The target is a fluoroacetyl-CoA-specific thioesterase-like domain-containing protein from Bacillota.

Target sequence: MKTAVGEVQGEALTLVNTTNTAIAAESGSLPVLGTPFMLALMEKATCEAVADLLENDETTVGTAMNITHIKASAIGEVITAKAILTEVDGRKLTFHVTARNDKNELVGSGTVERFVVLAEKFLRKVEGK

Starting nanobody, numbered sequentially along the chain: EVQLVESGGGLVQAGGSLRLSCAASGRTSSIRVMGWFRQAPGKERTFVARIYMRSGKTYYADSVKGRFTISRDNAKNTVYLQMNSLKPEDTAIYYCAALTLSASEGGSTYWGQGTQVTVSS

Co-folded model of the target and the binder:
């Protein structure tokens, strides 16, 4: 396994409330942090991790995620996602991601992949221009 | 490709100083981060310091903050680690590392061969 230089990492926080529950995501029926919102928070952490690596015309796009959500989080909890860049392979960036509550208990973990792209060129290709 | 060559290691008394150098060659224009790791006998390689080539931002492990300084000389494609107030627990093989990245050409990580630093009490 290749190790990225300098423990390149990022983090993001959210407050669990009525807007980011499983109910709000339509991904479940309980008023707890929705798994899609935990994943979005993890992705935000990956964006923060690579921000200082990018030139002005570059961005990253998410391409694959494989995560587990092992502990429910109630409304009112603060959840912190952290992302560590673990591999660079061409344009593909691989991150180890975790989410933890304010007791420092693991709530979820897994991997996220992003690709480095030229922002304008990528968008033009998507739009058919 | 990028090649990294460390130099400047050696034996030093506790409280002393050493300056490590890491010269990069090859496709150096795509290097986005350079840094230093160290590995003590029987232990895992651990982070020491990094410098972001575009912004010049630096980051340090807590155990070396205030004693070690990472810097760069872009004209020589070289980064330095100034190690002051050395302690026996700083004894390790010190490795230089570089991360390359480019939307057009991709990227990878590269490691040097390491340089031994020994701090005697």
């Amino acid at each position: 396994m290749k190790t990225a230089v300098g423990e390149v990492q990022g983090e993001a926080l959210t407050l669990v409330n009525t807007t980011n529950t499983a109910i709000a995501a339509e991904s479940g029926s309980l008023p707890v942090l929705g798994t899609p919102f935990m994943l979005a928070l993890m992705e935000k952490a990956t964006c923060e991790a690579v921000a200082d690596l990018l030139e002005n015309d570059e961005t990253t796009v998410g391409t694959a995620m494989n995560i587990t959500h092992i502990k429910a989080s109630a409304i009112g909890e603060v959840i912190t996602a952290k992302a560590i860049l673990t591999e660079v392979d061409g344009r593909k960036l691989t991150f180890h991601v975790t989410a933890r509550n304010d007791k420092n208990e693991l709530v979820g973990s897994g991997t996220v992949e992003r690709f480095v792209v030229l922002a304008e060129k990528f968008l033009r290709k998507v739009e058919g221009k | 490709e990028v090649q990294l060559v460390e130099s400047g290691g050696g034996l030093v008394q506790a409280g002393g100083s050493l300056r490590l150098s890491c010269a990069a060659s090859g496709r150096t224009s795509s290097i986005r981060v350079m840094g230093w790791f160290r590995q003590a006998p029987g232990k895992e390689r651990t982070f020491v310091a990094r410098i972001y080539m575009r912004s010049g931002k630096t980051y340090y492990a807590d155990s070396v903050k205030g004693r070690f300084t990472i810097s760069r000389d872009n004209a020589k494609n070289t980064v330095y680690l100034q190690m002051n107030s050395l302690k026996p627990e700083d004894t390790a093989i010190y490795y230089c590392a570089a991360l390359t990245l480019s939307a057009s050409e991709g990227g990878s990580t590269y490691w040097g061969q390491g340089t031994q630093v020994t701090v005697s009490s």

All structures and binding effects here are predictions from computer-modelled interfaces, not measurements.

## Trial 1: CDR3 positions 98, 107 and 109

The first variant has proline in place of Ala98, aspartate in place of Gly107 and isoleucine in place of Thr109. In the starting nanobody, the parent here, Gly107 forms a backbone hydrogen bond with target Gly90. Ala98 grazes target Val5, and Thr109 grazes target residues 2 to 5.

The variant is probably a much worse binder, and the parent stays. No reliable pose emerges. Proline and the loss of glycine both restrict the backbone and may distort CDR3, but no single mutation can be blamed.

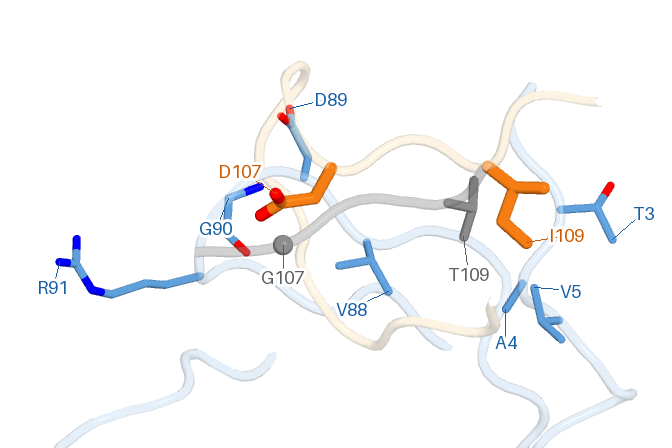
Positions 107 (to aspartate) and 109 (to isoleucine), overlaid on the parent's pose near target Val5 and Gly90, with old side chains gray, new ones orange and target residues blue. These views use one predicted model apiece and draw its polar contacts as dashes; the description keeps to bonds found in a majority of the models.

## Trial 2: CDR3 positions 97 and 108

Leucine goes in place of both Ala97 and Ser108, which only brush target Val5 and Val88, respectively.

Predicted recognition of the target is poorer, and neither mutation is kept. Binder Leu97 barely reaches target Gly6, and Leu108 remains at the edge of target Val88. The pair seems to add bulk without useful packing.

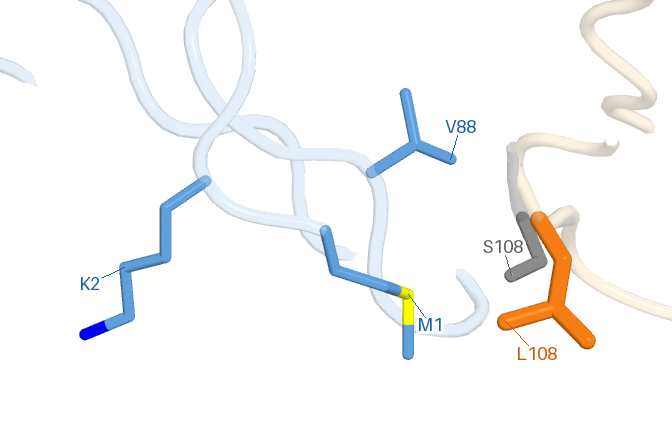
Leucine in place of Ser108, with target Met1, Lys2 and Val88.

## Trial 3: CDR2 positions 53 and 54, CDR3 position 104

This trial puts threonine in place of Met53, lysine in place of Arg54 and threonine in place of Ser104. Met53 has no stable target contact, and Ser104 skims target Arg91. Arg54 hydrogen-bonds to target Asn56 and the Leu54 backbone, and packs against target Glu55 with a salt bridge.

The variant is predicted to bind more strongly and becomes the parent. Binder Lys54 keeps both hydrogen bonds but gives up target Glu55, while Thr53 makes no lasting contact. Binder Thr104 now packs against target Leu118. Its extra methyl group suits that hydrophobic neighbor, although the gain cannot be assigned to one mutation.

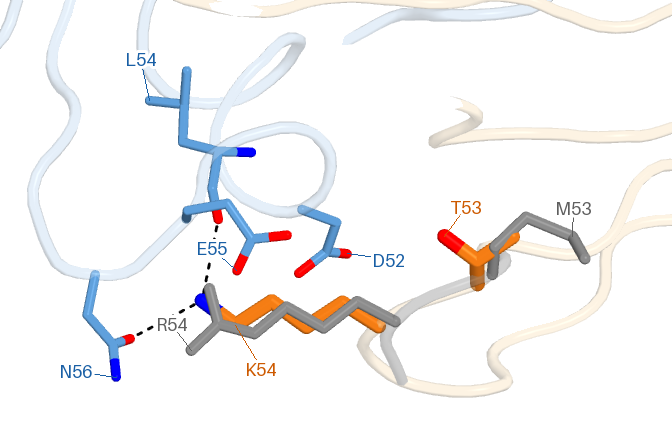
Lysine in place of Arg54 and threonine in place of Met53, with target Asp52, Leu54, Glu55 and Asn56.

## Trial 4: CDR3 position 106

Threonine is tested in place of Gly106, which lightly touches the target loop at Gly90 and Arg91.

This is probably a worse binder, so glycine stays. Binder Thr106 rests against target Gly90, but binder Thr104 loses its packing with target Leu118. A side chain here may shift CDR3 away from an existing contact.

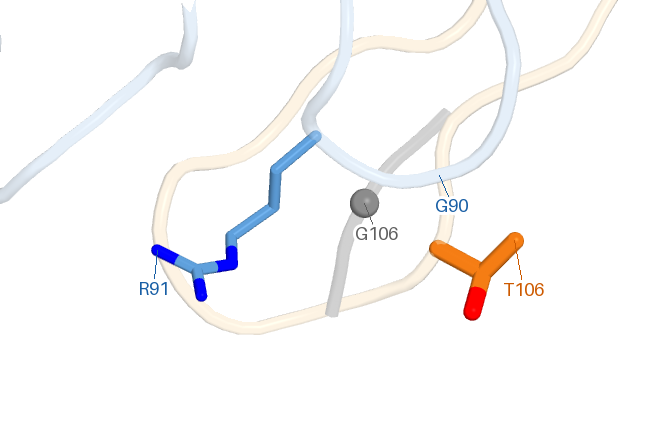
Threonine in place of Gly106, with target Gly90 and Arg91.

## Trial 5: CDR2 position 52 and CDR3 position 107

Threonine goes in place of both Tyr52 and Gly107. The tyrosine lies against the target helix at Asp52 and Leu53, and the glycine bonds to the backbone of target Gly90.

Modelled recognition is poorer, and the parent is unchanged. Both threonines preserve the old contacts and add more. Thr52 hydrogen-bonds to target Asp52, while Thr107 meets target Val88 and bonds again to target Gly90.

Elsewhere, binder Lys54 and Ser55 gain contacts with target Asp52, and binder Tyr59 with target Gln9. However, binder Lys57 loses its salt bridge to target Asp52, and Lys54 its hydrogen bond to target Asn56. These losses may outweigh the additions.

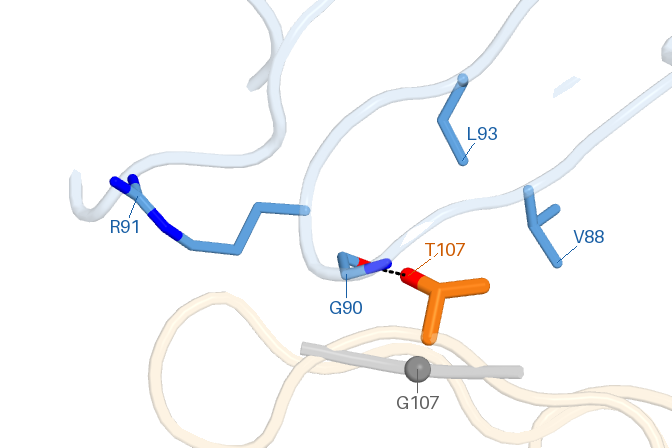
Threonine in place of Gly107, with target Val88, Gly90, Arg91 and Leu93.

## Trial 6: CDR3 positions 102 and 109

The variant carries phenylalanine in place of Ser102 and isoleucine in place of Thr109. Ser102 has marginal contact with target Glu58, Arg91 and Val116, and Thr109 with target Val5.

It is expected to bind far less strongly than the parent and is dropped. Binder Phe102 finds no real packing, though Ile109 settles against target Ala4 and Val5. Binder Ala103 gains a backbone hydrogen bond to target Arg91, and binder Lys54 loses its bond to target Asn56. These changes do not explain so large a fall.

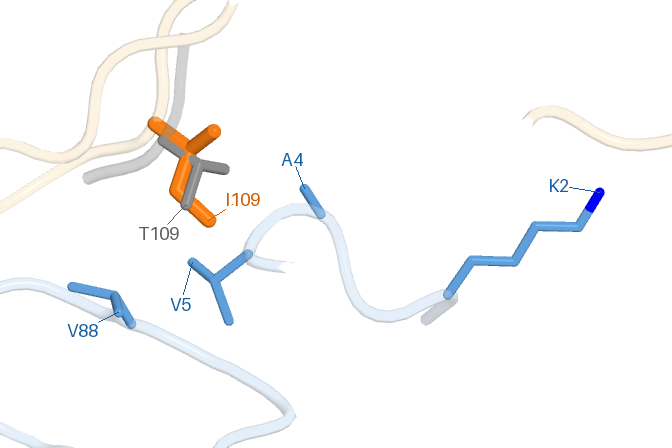
Isoleucine in place of Thr109, with target Lys2, Ala4, Val5 and Val88.

## Trial 7: CDR2 position 59

Phenylalanine in place of Tyr59 removes the hydroxyl from a residue that only grazes target Asp52.

The change is probably neutral for binding and is not adopted. Binder Phe59 has no persistent target contact, so the hydroxyl appears to contribute little.

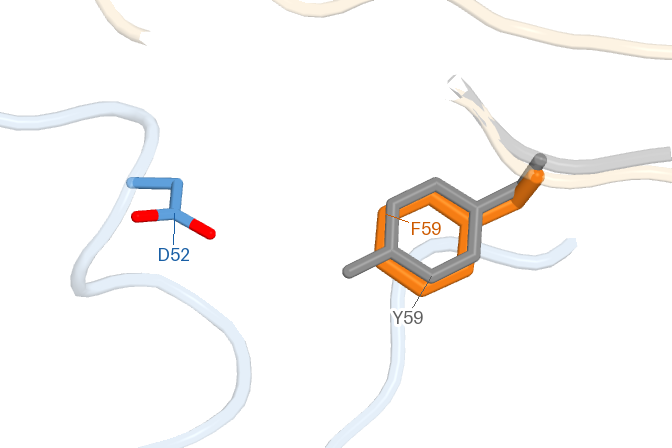
Phenylalanine in place of Tyr59, with target Asp52.

## Trial 8: CDR2 position 50, CDR3 positions 102 and 107

The mutations are phenylalanine in place of Arg50, tyrosine in place of Ser102 and asparagine in place of Gly107. Arg50 hydrogen-bonds to the backbone of target Glu7 and lies against target Val8. Ser102 skims target Glu58, Arg91 and Val116, and Gly107 bonds to target Gly90.

Predicted recognition is much poorer, and all three are discarded. The model cannot place the variant with confidence. Phenylalanine cannot donate arginine's hydrogen bond, which is one plausible cause, but either CDR3 mutation could also contribute.

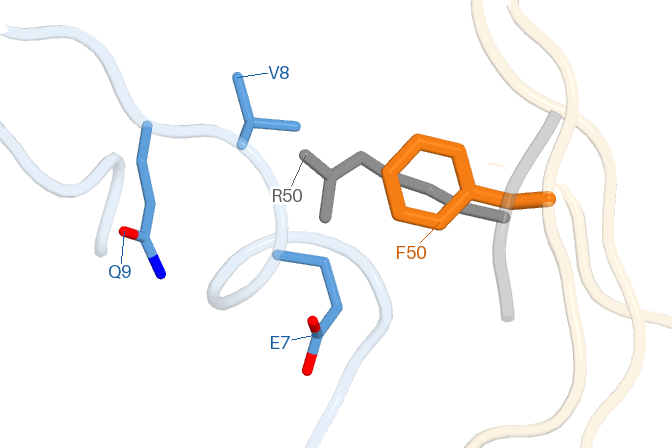
Phenylalanine in place of Arg50, with target Glu7, Val8 and Gln9.

## Trial 9: CDR2 position 55

Glycine is tested in place of Ser55, whose contact with target Asp52 is slight.

The variant is predicted to bind far less strongly, and serine stays. Binder Gly55 makes no stable target contact. In CDR3, Leu99 gains packing with target Leu53, while Thr104 loses target Leu118. The contacts do not account for the size of the drop, though glycine may loosen CDR2.

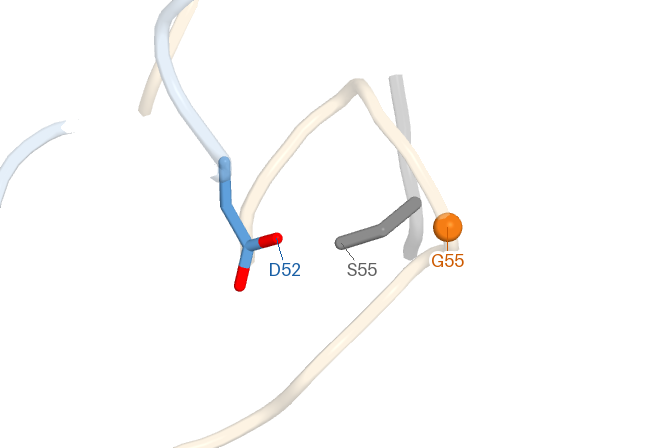
Glycine in place of Ser55, with target Asp52.

## Trial 10: CDR3 position 99

This trial puts isoleucine in place of Leu99, which packs against Val88 on a target strand.

The variant is probably a better binder and becomes the parent. Binder Ile99 packs against target Ala4 and Val5 instead, while binder Leu101 loses contact with target Leu53. Both side chains are hydrophobic and equal in size, so isoleucine's branching nearer the backbone likely fits the target's N-terminal loop better.

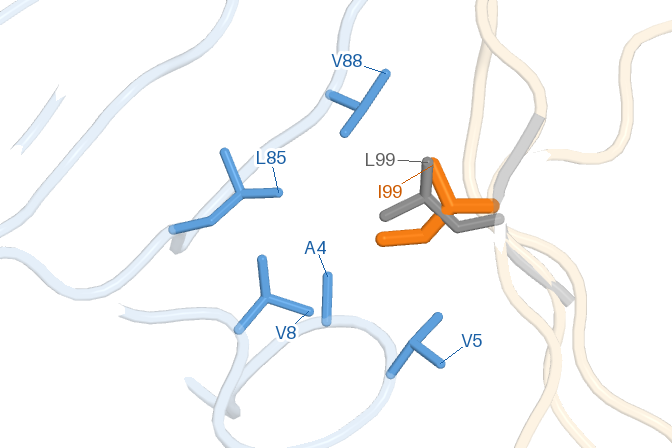
Isoleucine in place of Leu99, with target Ala4, Val5, Val8, Leu85 and Val88.

## Trial 11: CDR2 position 59

Glutamate in place of Tyr59 introduces a negative charge where the ring brushes target Asp52.

Predicted recognition is intact but no better, so the parent stays. Binder Glu59 makes no lasting target contact, and binder Lys57 stops packing against target Asp52. As with phenylalanine, the result suggests a peripheral, tolerant position.

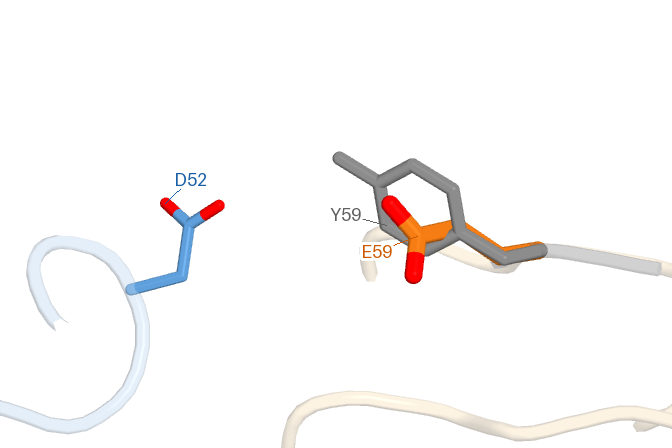
Glutamate in place of Tyr59, with target Asp52.

## Trial 12: CDR3 position 106

Aspartate goes in place of Gly106, at the fringe of target Gly90 and Arg91.

Computed binding is weaker than the parent's, and the mutation is not kept. Binder Asp106 packs against target Gly90 and forms a salt bridge with target Arg91, which also gains hydrogen bonds to the binder backbone at Ala103 and Thr104. Binder Arg32, however, loses its salt bridge to target Glu55. Threonine and aspartate each trade an existing contact for local ones, suggesting that the loop sits best with glycine here.

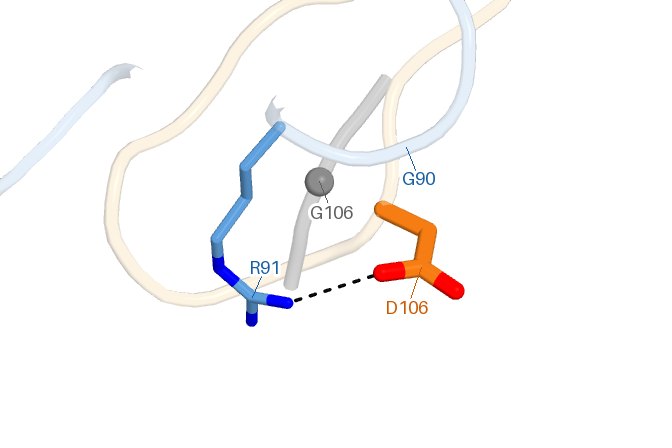
Aspartate in place of Gly106, with target Gly90 and Arg91.

## Trial 13: CDR1 position 33 and CDR2 position 59

The variant combines alanine in place of Val33 with glutamate in place of Tyr59. Val33 packs against target Val5 and Leu53, and Tyr59 grazes target Asp52.

It is probably a better binder, and both mutations pass into the new parent. Binder Ala33 barely touches target Leu53, and Glu59 barely touches target Glu7. Binder Arg50 gains a hydrogen bond to the backbone of target Gly6, and binder Thr109 gains packing with target Val5. Binder Lys57 again stops packing against target Asp52.

Glutamate alone is neutral on the same parent, so alanine is the likelier source of the gain. Its smaller side chain may let the target's N-terminal loop settle against neighboring binder residues.

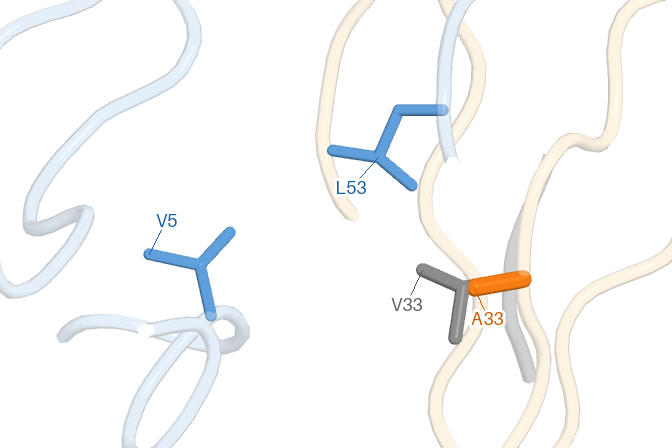
Alanine in place of Val33, with target Val5 and Leu53.

## Trial 14: CDR3 positions 99, 101 and 109

The mutations are methionine in place of Ile99, arginine in place of Leu101 and leucine in place of Thr109. Ile99 packs against target Val5, Leu101 against target Val116, and Thr109 against target Val5 and Val88.

Predicted recognition is far poorer, and the parent stays. No dependable pose is found. Three contacts with valines change at once, and a charged arginine seems ill suited to this hydrophobic surface, but the effects cannot be separated.

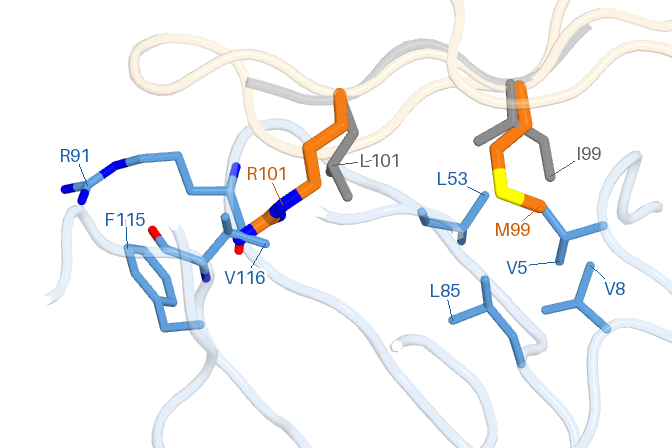
Arginine in place of Leu101 and methionine in place of Ile99, overlaid on the parent's pose near target Val5, Leu53, Arg91 and Val116.

## Trial 15: CDR2 position 50

Tyrosine is tested in place of Arg50, which hydrogen-bonds to the backbone of target Gly6 and packs against target Val8.

The variant is expected to bind far less strongly and is not kept. Binder Tyr50 bonds to the backbone of target Ala4 and lies against target Glu7 instead, while binder Thr104 loses target Leu118. Together with the phenylalanine variant, this suggests that a rigid ring cannot replace arginine's flexible, positively charged hydrogen-bond donor beside this loop.

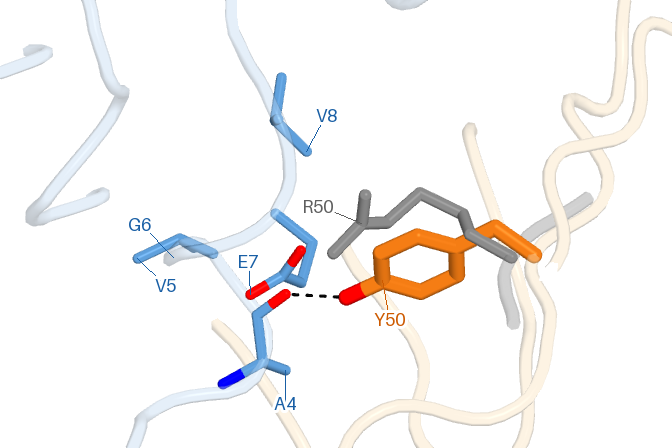
Tyrosine in place of Arg50, with target Ala4, Val5, Gly6, Glu7 and Val8.

## The final design and the target's preferences

The best design comes from trial 13 and carries Ala33, Thr53, Lys54, Glu59, Ile99 and Thr104. It has a confidently modelled interface and is predicted to bind far better than the starting nanobody.

Final sequence: EVQLVESGGGLVQAGGSLRLSCAASGRTSSIRAMGWFRQAPGKERTFVARIYTKSGKTEYADSVKGRFTISRDNAKNTVYLQMNSLKPEDTAIYYCAAITLSATEGGSTYWGQGTQVTVSS

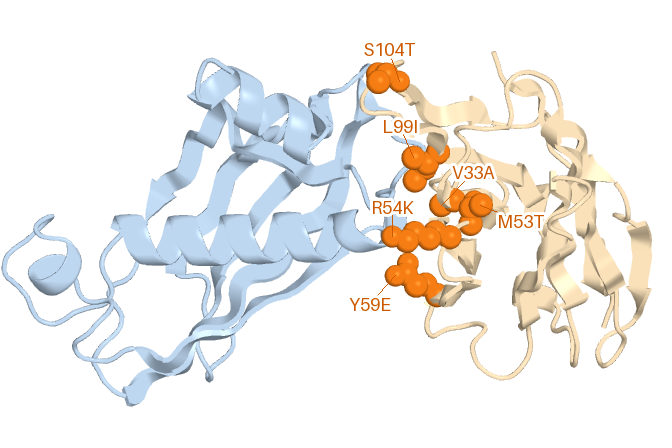
The final complex, with the target pale blue, the binder pale orange and side chains that differ from the start as orange spheres.

The predictions favor compact, mostly hydrophobic CDR3 side chains against the target's valines and Leu118. Binder Ile99 and Thr109 meet target Val5, with Thr109 also reaching target Val88. Binder Leu101, Ala103 and Thr104 cover the target strand from Val116 to Leu118. Backbone hydrogen bonds tie binder Ala103 to target Glu58 and binder Gly107 to target Gly90.

Along the target's acidic stretch, the favored design presents positive charges and hydrogen-bond donors. Binder Arg32 pairs with target Glu55 and Glu58, Lys57 with target Asp52, and Lys54 with target Asn56 and the Leu54 backbone. Binder Tyr52 lies against the adjoining helix. The target's N-terminal loop appears to prefer arginine at binder position 50 and a small residue at 33, with framework Phe47 and Trp111 adding packing. Binder position 59 tolerates both substitutions tried.

The predictions argue against an aromatic ring at binder position 50, glycine at 55 and a side chain at 106. Replacing Gly107 or enlarging Ser102 or Thr109 also accompanies weaker predicted binding, though only in combination with other mutations. New contacts, even a salt bridge, often fail to improve predicted binding when established ones are lost.